The target is the membrane-anchored ubiquitin-fold protein from Brassica.

Target sequence: MGSEDWIELKFRLADGTDIGPSKYSPSMTVSSLKEKIISQWPKDSEYIPLSVNDVKLITAGKILDNNRTLAESRLPVGVISTVHLLFPPPTSHKKSEELQVDPPIKNRCLCTIL

Starting binder: NRLRERYERIRKKFVRIFLYLMGNEIEAEKLADKTLKLSEPIIDFIDEIFDDMLENGGSEEFLKFVMNWVKAWVNQ

The predicted pose of the binder on its target:
Amino acid sequence: MGSEDWIELKFRLADGTDIGPSKYSPSMTVSSLKEKIISQWPKDSEYIPLSVNDVKLITAGKILDNNRTLAESRLPVGVISTVHLLFPPPTSHKKSEELQVDPPIKNRCLCTIL
Amino acid sequence: NRLRERYERIRKKFVRIFLYLMGNEIEAEKLADKTLKLSEPIIDFIDEIFDDMLENGGSEEFLKFVMNWVKAWVNQ
């Protein structure tokens, strides 16, 4: 009965490409969804996200929380939802946080507290 | 000139949103003009996000997040 309630998502990327649409389990967490998307990322893409934490998923005027399931995020069933996938531009490479691997600055310029 | 007309509509939308966030028309127009120099896919991506937020009542905090993300792209 409930196994027919797949959530269908299409991901729109800033470079104009789309991933999907594909069907996902409502019980899947947003963080697991991000991992799956990154694993399927086009290998010849000009821009590749660095980690799950760099990726934001935006739909219906909100940013999806990593710790919630797709069902808890209230994504609809039976329609294809467009989700915008935001990641930092590659050349922004931590201007504000200093890319230099200096551990004391991991705390770096609290401008990255967000 | 359909492309020009489309970008003029997008520019007005971006200026309105940036003006709301920044409180300064000159700065809002500067950012909008810089944004429109990005590639068409990125411009359309931003436009779609703003439409989603307008339709769904996105918070001012979310709007600011997106504006700062836009600034990161235009400063490349």
């Amino acid at each position: 009965m409930g196994s027919e309630d797949w959530i269908e998502l299409k991901f729109r990327l800033a470079d104009g490409t789309d991933i999907g649409p594909s069907k996902y389990s409502p019980s899947m967490t947003v963080s697991s969804l991000k991992e799956k998307i990154i694993s399927q990322w086009p290998k010849d893409s000009e821009y590749i996200p660095l980690s799950v934490n760099d990726v934001k998923l935006i739909t219906a005027g909100k940013i999806l929380d990593n710790n919630r399931t797709l069902a808890e995020s209230r994504l609809p069933v039976g329609v294809i939802s467009t989700v915008h996938l935001l990641f930092p531009p590659p050349t922004s490479h931590k201007k504000s946080e200093e890319l230099q691997v200096d551990p004391p600055i991991k705390n770096r310029c609290l401008c990255t507290i967000l | 000139n359909r492309l020009r007309e489309r970008y003029e509509r997008i520019r007005k939308k971006f200026v309105r949103i940036f003006l709301y966030l920044m409180g300064n028309e000159i700065e809002a127009e500067k950012l909008a003009d810089k944004t429109l120099k990005l590639s068409e896919p990125i411009i359309d991506f931003i436009d779609e996000i703003f439409d989603d937020m307008l339709e769904n009542g996105g918070s001012e905090e979310f709007l600011k997040f997106v504006m700062n993300w836009v600034k990161a792209w235009v400063n490349q």

All structures and outcomes here are computed predictions, not experimental measurements.

## Candidate 1

The template, meaning the current best binder, is initially the starting sequence. Its F45 (helix 3) rests against target R12, L13, A14, H84 and L86. On helix 4, F62 meets target I58, G61, K62 and I63, and F65 meets target K56, I63 and L86. Does F45W+F62Y+F65W improve binding?

Prediction: No, it binds worse. W45 adds target L85 and a hydrogen bond to R12's backbone, W65 keeps the same partners, and Y62 loses I58 and G61. The larger rings may fit less well together.

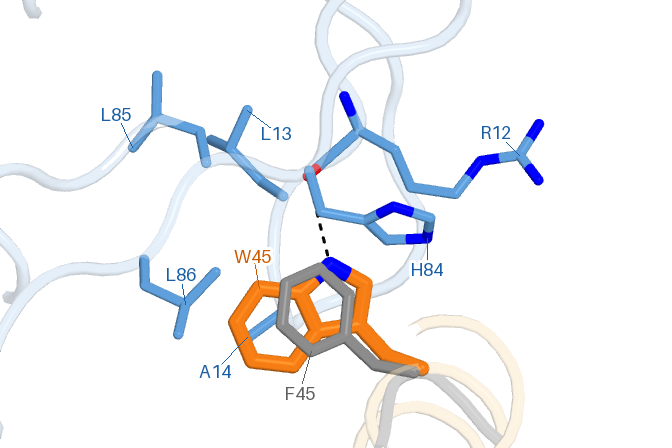
F45W beside target R12, A14, H84 and L86, with the old side chain gray, the new one orange and the target blue. Here and below, any dashes link polar atoms that lie close in one sampled model; the text goes by what most predictions agree on, which may be fewer bonds.

## Candidate 2

Binder N56 touches target A60, while F45 and F62 have the partners above. Does F45K+N56D+F62L weaken the interaction?

Prediction: Yes, greatly. The binder moves, and K45 hydrogen-bonds to target R12 and H84 but loses L13 and L86. D56 and L62 keep their partners, so suspicion falls on placing a charge against a largely nonpolar patch.

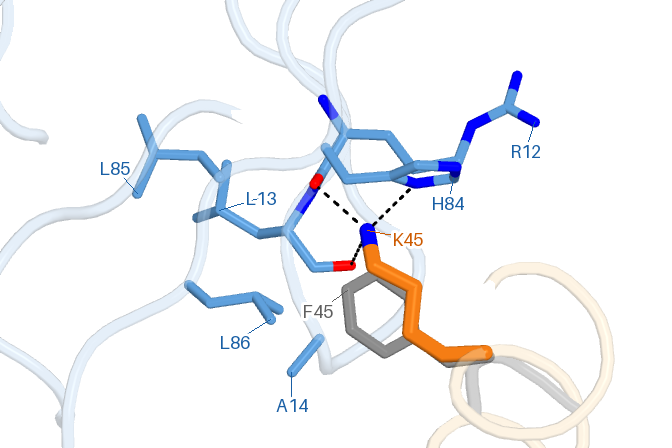
F45K with target R12, L13, A14, H84 and L86.

## Candidate 3

Binder D52 hydrogen-bonds to the backbone of target A60 and G61, F65 lies against target K56, I63 and L86, and W73 covers target P89 and P90. Would D52L+F65L+W73F help or hurt?

Prediction: Hurt. The binder repositions, both leucines only graze the target, and F73 keeps just P89. Lost hydrogen bonds and reduced packing may both contribute.

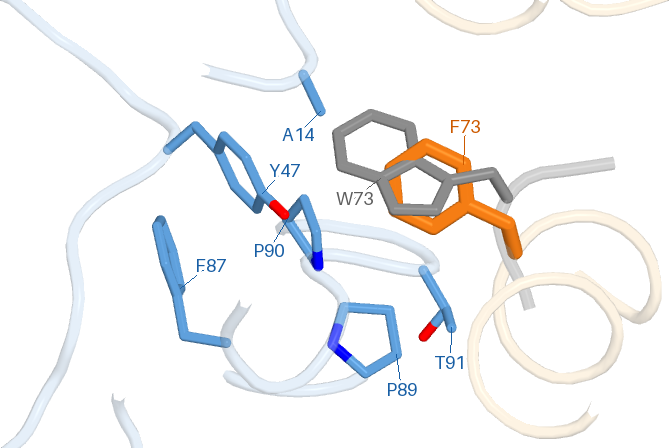
W73F near target F87, P89 and P90.

## Candidate 4

Binder K71, on helix 4, has no lasting target contact. With K71I, is binding tightened or loosened?

Prediction: Tightened, by the look of it. I71 makes no lasting contact either, but binder W73 gains a hydrogen bond to target F87's backbone. The effect seems indirect, perhaps through how helix 4 settles. K71I enters the template.

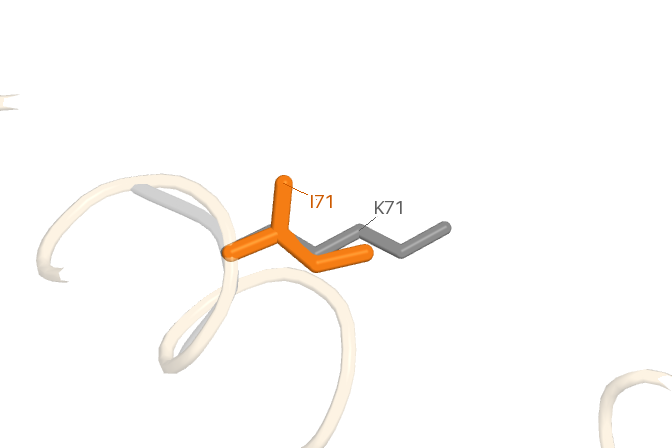
K71I, with no target residue near enough to draw.

## Candidate 5

In the template, E27 (helix 2) and I71 sit clear of the target, while F65 touches target K56 and I63. Does E27A+F65Y+I71K make the binder bind better?

Prediction: No, binding stays about the same. Y65 adds target L86, but the binder shifts, losing the hydrogen bonds from its D52 to G61 and its W73 to F87. Gains and losses may cancel. The template stands.

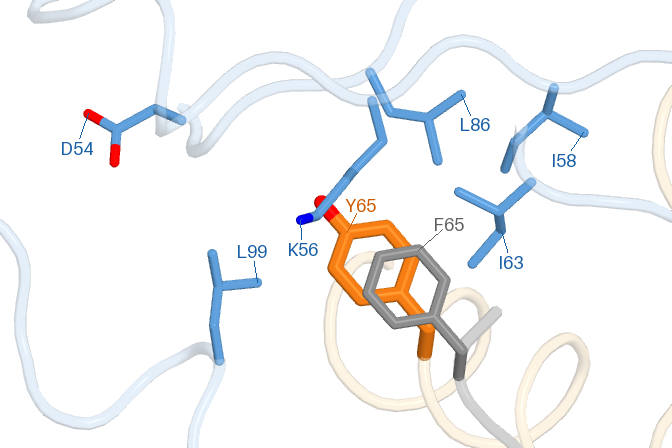
F65Y among target K56, I58, I63 and L86.

## Candidate 6

Binder L31 has no stable contact, and V66 brushes target I58. W69 lies on target A14 and L86 and hydrogen-bonds to F87's backbone. Does L31A+V66Q+W69D weaken the interaction?

Prediction: Yes, severely, and no reliable placement emerges. Aspartate can supply neither tryptophan's nonpolar surface nor its hydrogen-bond donor, though the other mutations could also unsettle the binder's fold.

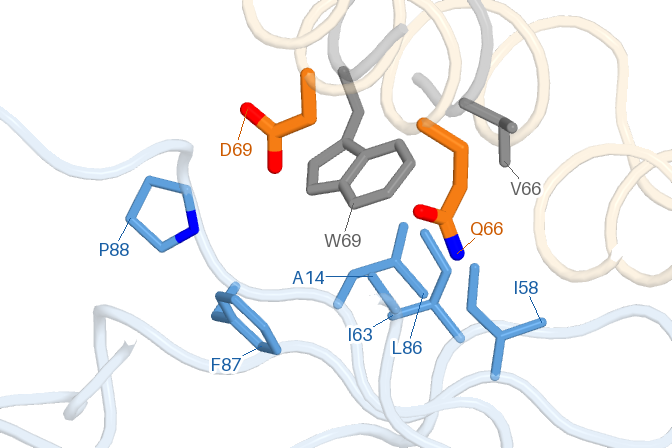
W69D and V66Q on the template's pose, near target A14, I58, L86 and F87.

## Candidate 7

Binder W73 now contacts target Y47, F87, P88, P89 and P90, with a hydrogen bond to F87's backbone. Would W73R help or hurt?

Prediction: Hurt, badly. R73 only skims P89, and the binder changes position. This lone mutation shows that the position matters, probably because prolines stack well against a broad aromatic ring.

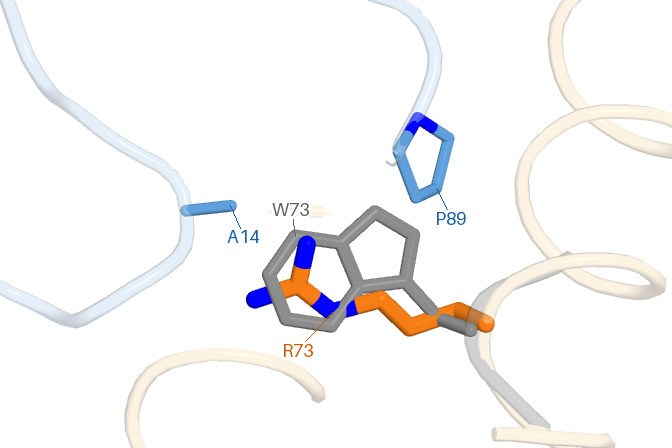
W73R with target A14 and P89.

## Candidate 8

Binder K34 makes no lasting contact, F45 covers the patch around target A14 and L86, and D52 bonds to the target's A60–G61 backbone. With K34I+F45W+D52E, is binding tightened or loosened?

Prediction: Loosened, greatly, with no dependable arrangement of the complex. Tryptophan at 45 appears in a second losing candidate and may be too bulky, but its effect is not isolated.

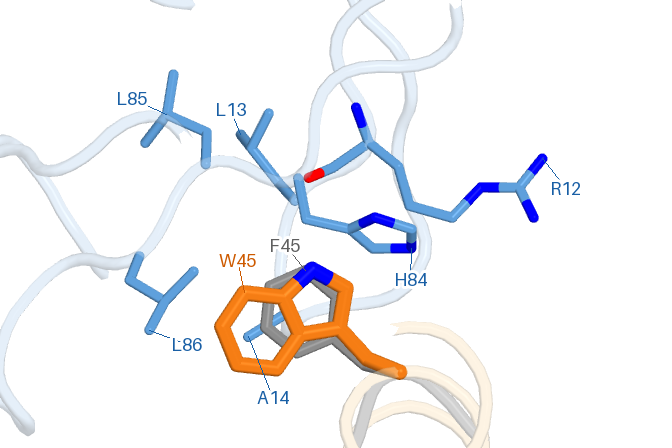
F45W on the template's pose, beside target R12, A14, H84 and L86.

## Candidate 9

Binder E27 is free of the target, D52 holds the target's A60–G61 loop, and W73 spans its F87–P90 stretch. Does E27W+D52R+W73V improve binding?

Prediction: No, it binds far worse. In an altered orientation, W27, R52 and V73 merely brush target L110, H84 and P89, respectively. Removing both the carboxylate and the large ring likely undoes two anchors.

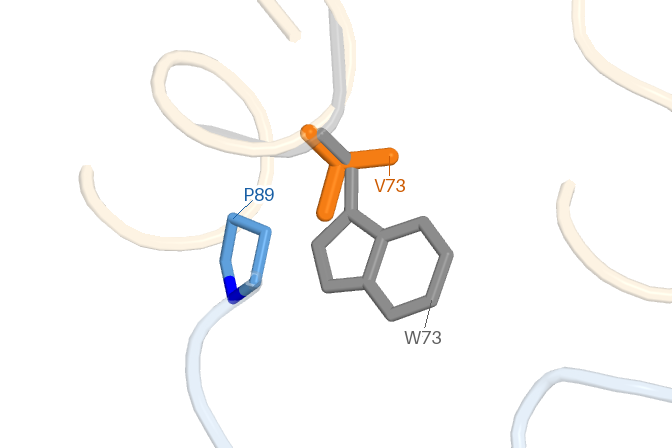
W73V beside target P89.

## Candidate 10

Binder E48 forms a salt bridge with target R12 and a hydrogen bond with H84. I49 touches target I58, H84 and L86, and Q76 touches target P89. Does E48P+I49F+Q76R weaken the interaction?

Prediction: Yes, drastically, leaving the binder's placement uncertain. Proline removes the charge and could distort helix 3, while phenylalanine may crowd its neighbors.

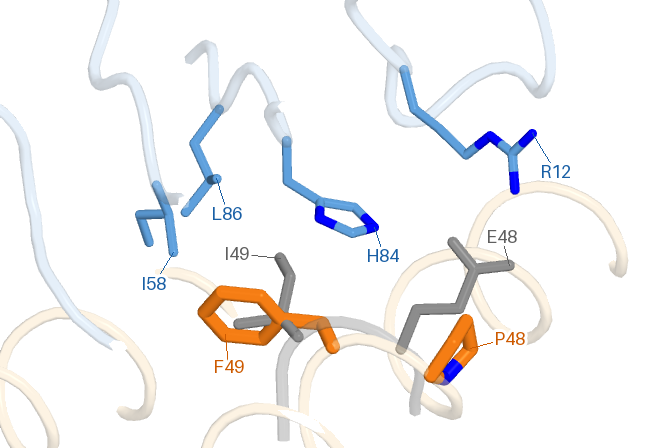
I49F and E48P on the template's pose, with target R12, I58, H84 and L86.

## Candidate 11

Binder E27 and K30, on helix 2, have no regular target partners, and F65 meets target K56 and I63. Would E27L+K30R+F65Y help or hurt?

Prediction: Help. Y65 keeps those partners, and L27 and R30 stay off the target. Binder M53 gains target I58 and G61, while W73 loses F87 and P88. The contacts do not clearly explain the gain. All three mutations join the template.

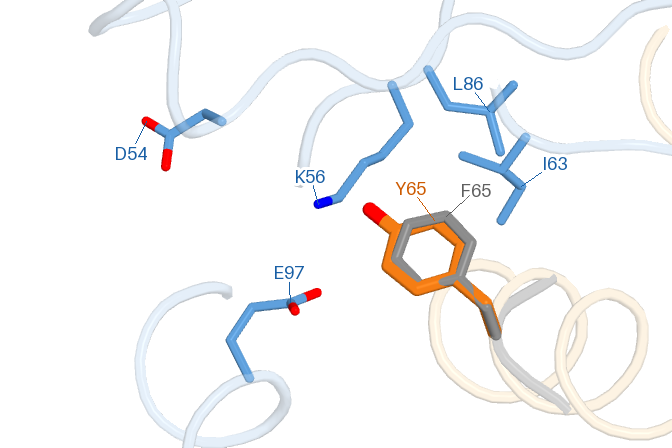
F65Y near target K56, I63 and L86.

## Candidate 12

Binder Y20 and L54 lack lasting target contacts, while F45 touches target R12, L13, A14, H84 and L86. With Y20R+F45L+L54E, is binding tightened or loosened?

Prediction: Loosened, considerably. L45 no longer reaches R12 or L13, and the binder slips, pulling its M53 off target I58 and G61. Leucine may underfill the patch, though the new charges could also disturb the fold.

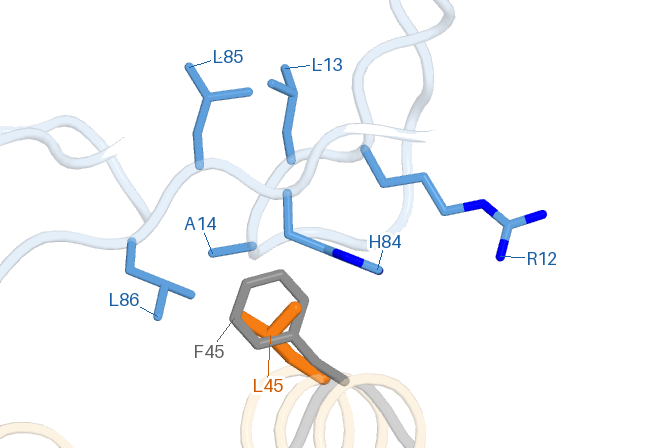
F45L against target R12, L13, A14, H84 and L86.

## Candidate 13

Binder D52 still hydrogen-bonds to the backbone of target A60 and G61. Does D52L make the binder bind better?

Prediction: No, it binds much worse. L52 makes only glancing contact with A60, G61 and H84, and the binder moves. The target loop's backbone NH groups probably need an acceptor, which a carboxylate offers and leucine cannot.

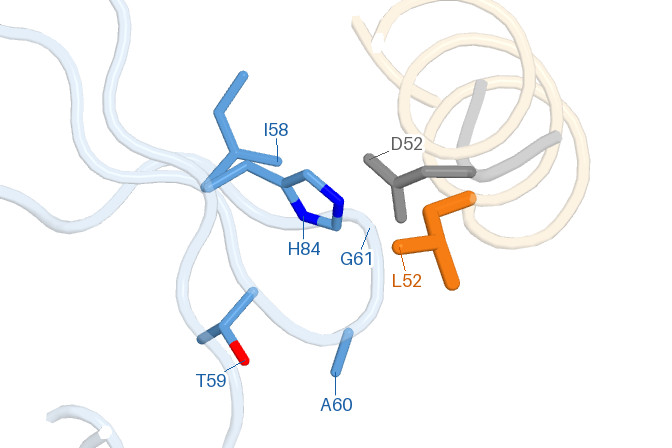
D52L beside target A60, G61 and H84.

## Candidate 14

Binder M53 contacts target I58 and G61, F62 contacts target G61, K62 and I63, and Y65 contacts target K56 and I63. Does M53L+F62Q+Y65N weaken the interaction?

Prediction: No, it is essentially unaffected. L53 keeps only G61, and Q62 and N65 only I63, but the binder readjusts and its W73 regains target F87 and P88. Rings at 62 and 65 appear dispensable here. The template is retained.

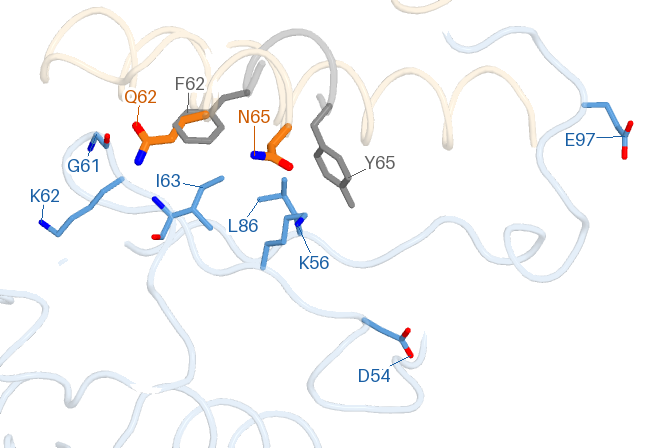
F62Q and Y65N around target K56, G61, K62 and I63.

## Candidate 15

Binder K34 sits off the target, D52 bonds to the target's A60–G61 backbone, and F62 lies along target G61, K62 and I63. Would K34R+D52E+F62E help or hurt?

Prediction: Help. E52 preserves the loop bonds, E62 hydrogen-bonds to target I63's backbone, and R34 makes no lasting contact. As the binder resettles, its N56 bonds to A60's backbone and its G57 backbone to target K62. This richer polar network may explain the gain, and it suggests D52E alone did not sink candidate 8. The template takes all three mutations.

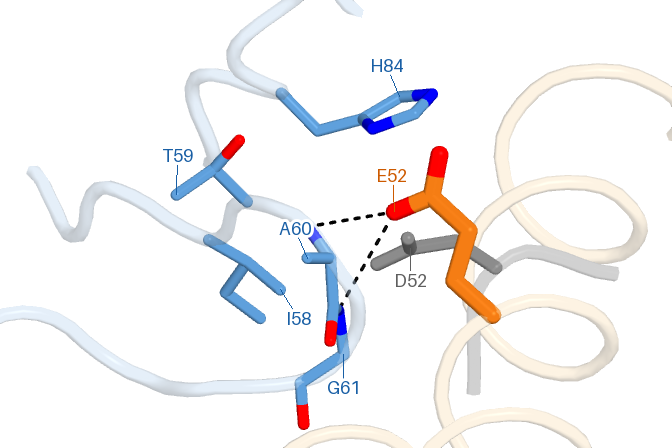
D52E with target T59, A60, G61 and H84.

## Candidate 16

Binder L31 now touches target L99, F45 occupies its usual patch, and E62 meets target K62 and bonds to I63's backbone. With L31M+F45K+E62R, is binding tightened or loosened?

Prediction: Loosened, sharply, and no trustworthy complex forms. Lysine at 45 again accompanies a large loss, and R62 may be repelled by the target's K62.

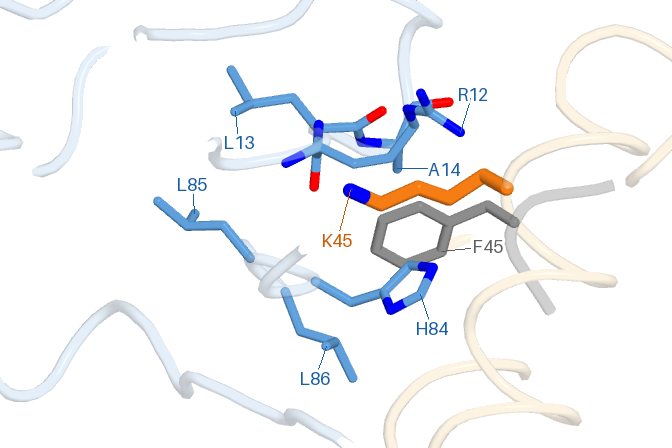
F45K on the template's pose, among target R12, A14, H84 and L86.

## Candidate 17

Binder I17 (helix 1) has no stable target contact, I49 touches target I58, H84 and L86, and E52 holds the target's A60–G61 loop. Does I17V+I49V+E52D improve binding?

Prediction: No, binding stays about the same. V49 keeps only H84, and binder N56 loses its bond to A60, but D52 maintains the loop bonds. Either acid seems to serve at 52. The template stays.

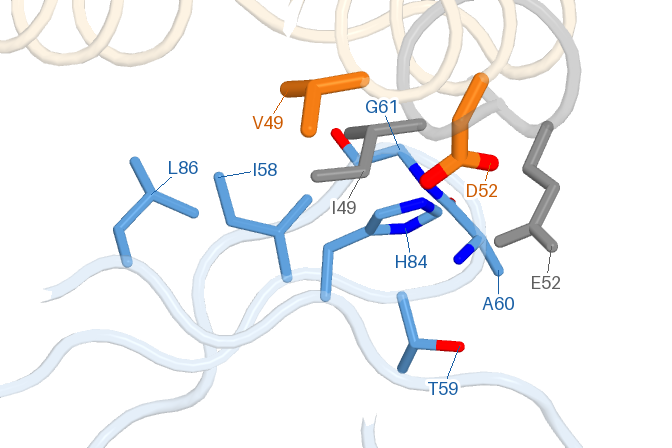
E52D and I49V near target I58, A60, G61, H84 and L86.

## What the predictions favor

Candidate 15 is the best overall, carrying E27L+K30R+K34R+D52E+F62E+F65Y+K71I. It is predicted to bind far better than the starting binder, with a confidently modelled interface.

Final binder: NRLRERYERIRKKFVRIFLYLMGNEILAERLADRTLKLSEPIIDFIDEIFDEMLENGGSEEELKYVMNWVIAWVNQ

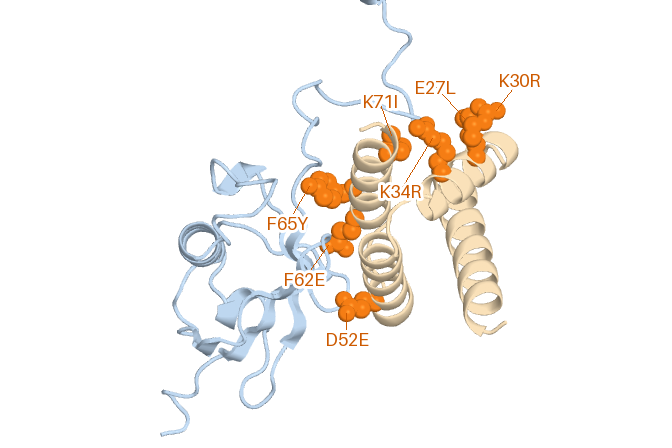
The final complex, with the target pale blue, the binder pale orange and side chains that differ from the start as orange spheres.

The predictions favor aromatic anchors on helices 3 and 4. Binder F45 covers the patch around target A14, H84 and L86, W69 meets A14, L86 and F87, and W73 lies along the F87–P90 stretch. Every candidate replacing one of them fares worse, though only W73 is tested alone.

Polar contacts complete the interface: an acid at binder 52, either D or E, for the target's A60–G61 backbone, and E48 for target R12 and H84. Binder 62 and 65 are more forgiving, with glutamate and tyrosine in the best design, and 49 tolerates valine alongside other changes. Isoleucine at 71 is favored over lysine and touches target L99 in the final model.

The models argue against leucine or arginine at 52 and arginine at 73. With less certainty, they also disfavor lysine, leucine or tryptophan at 45, smaller side chains at 69 or 73, arginine at 62 and proline at 48.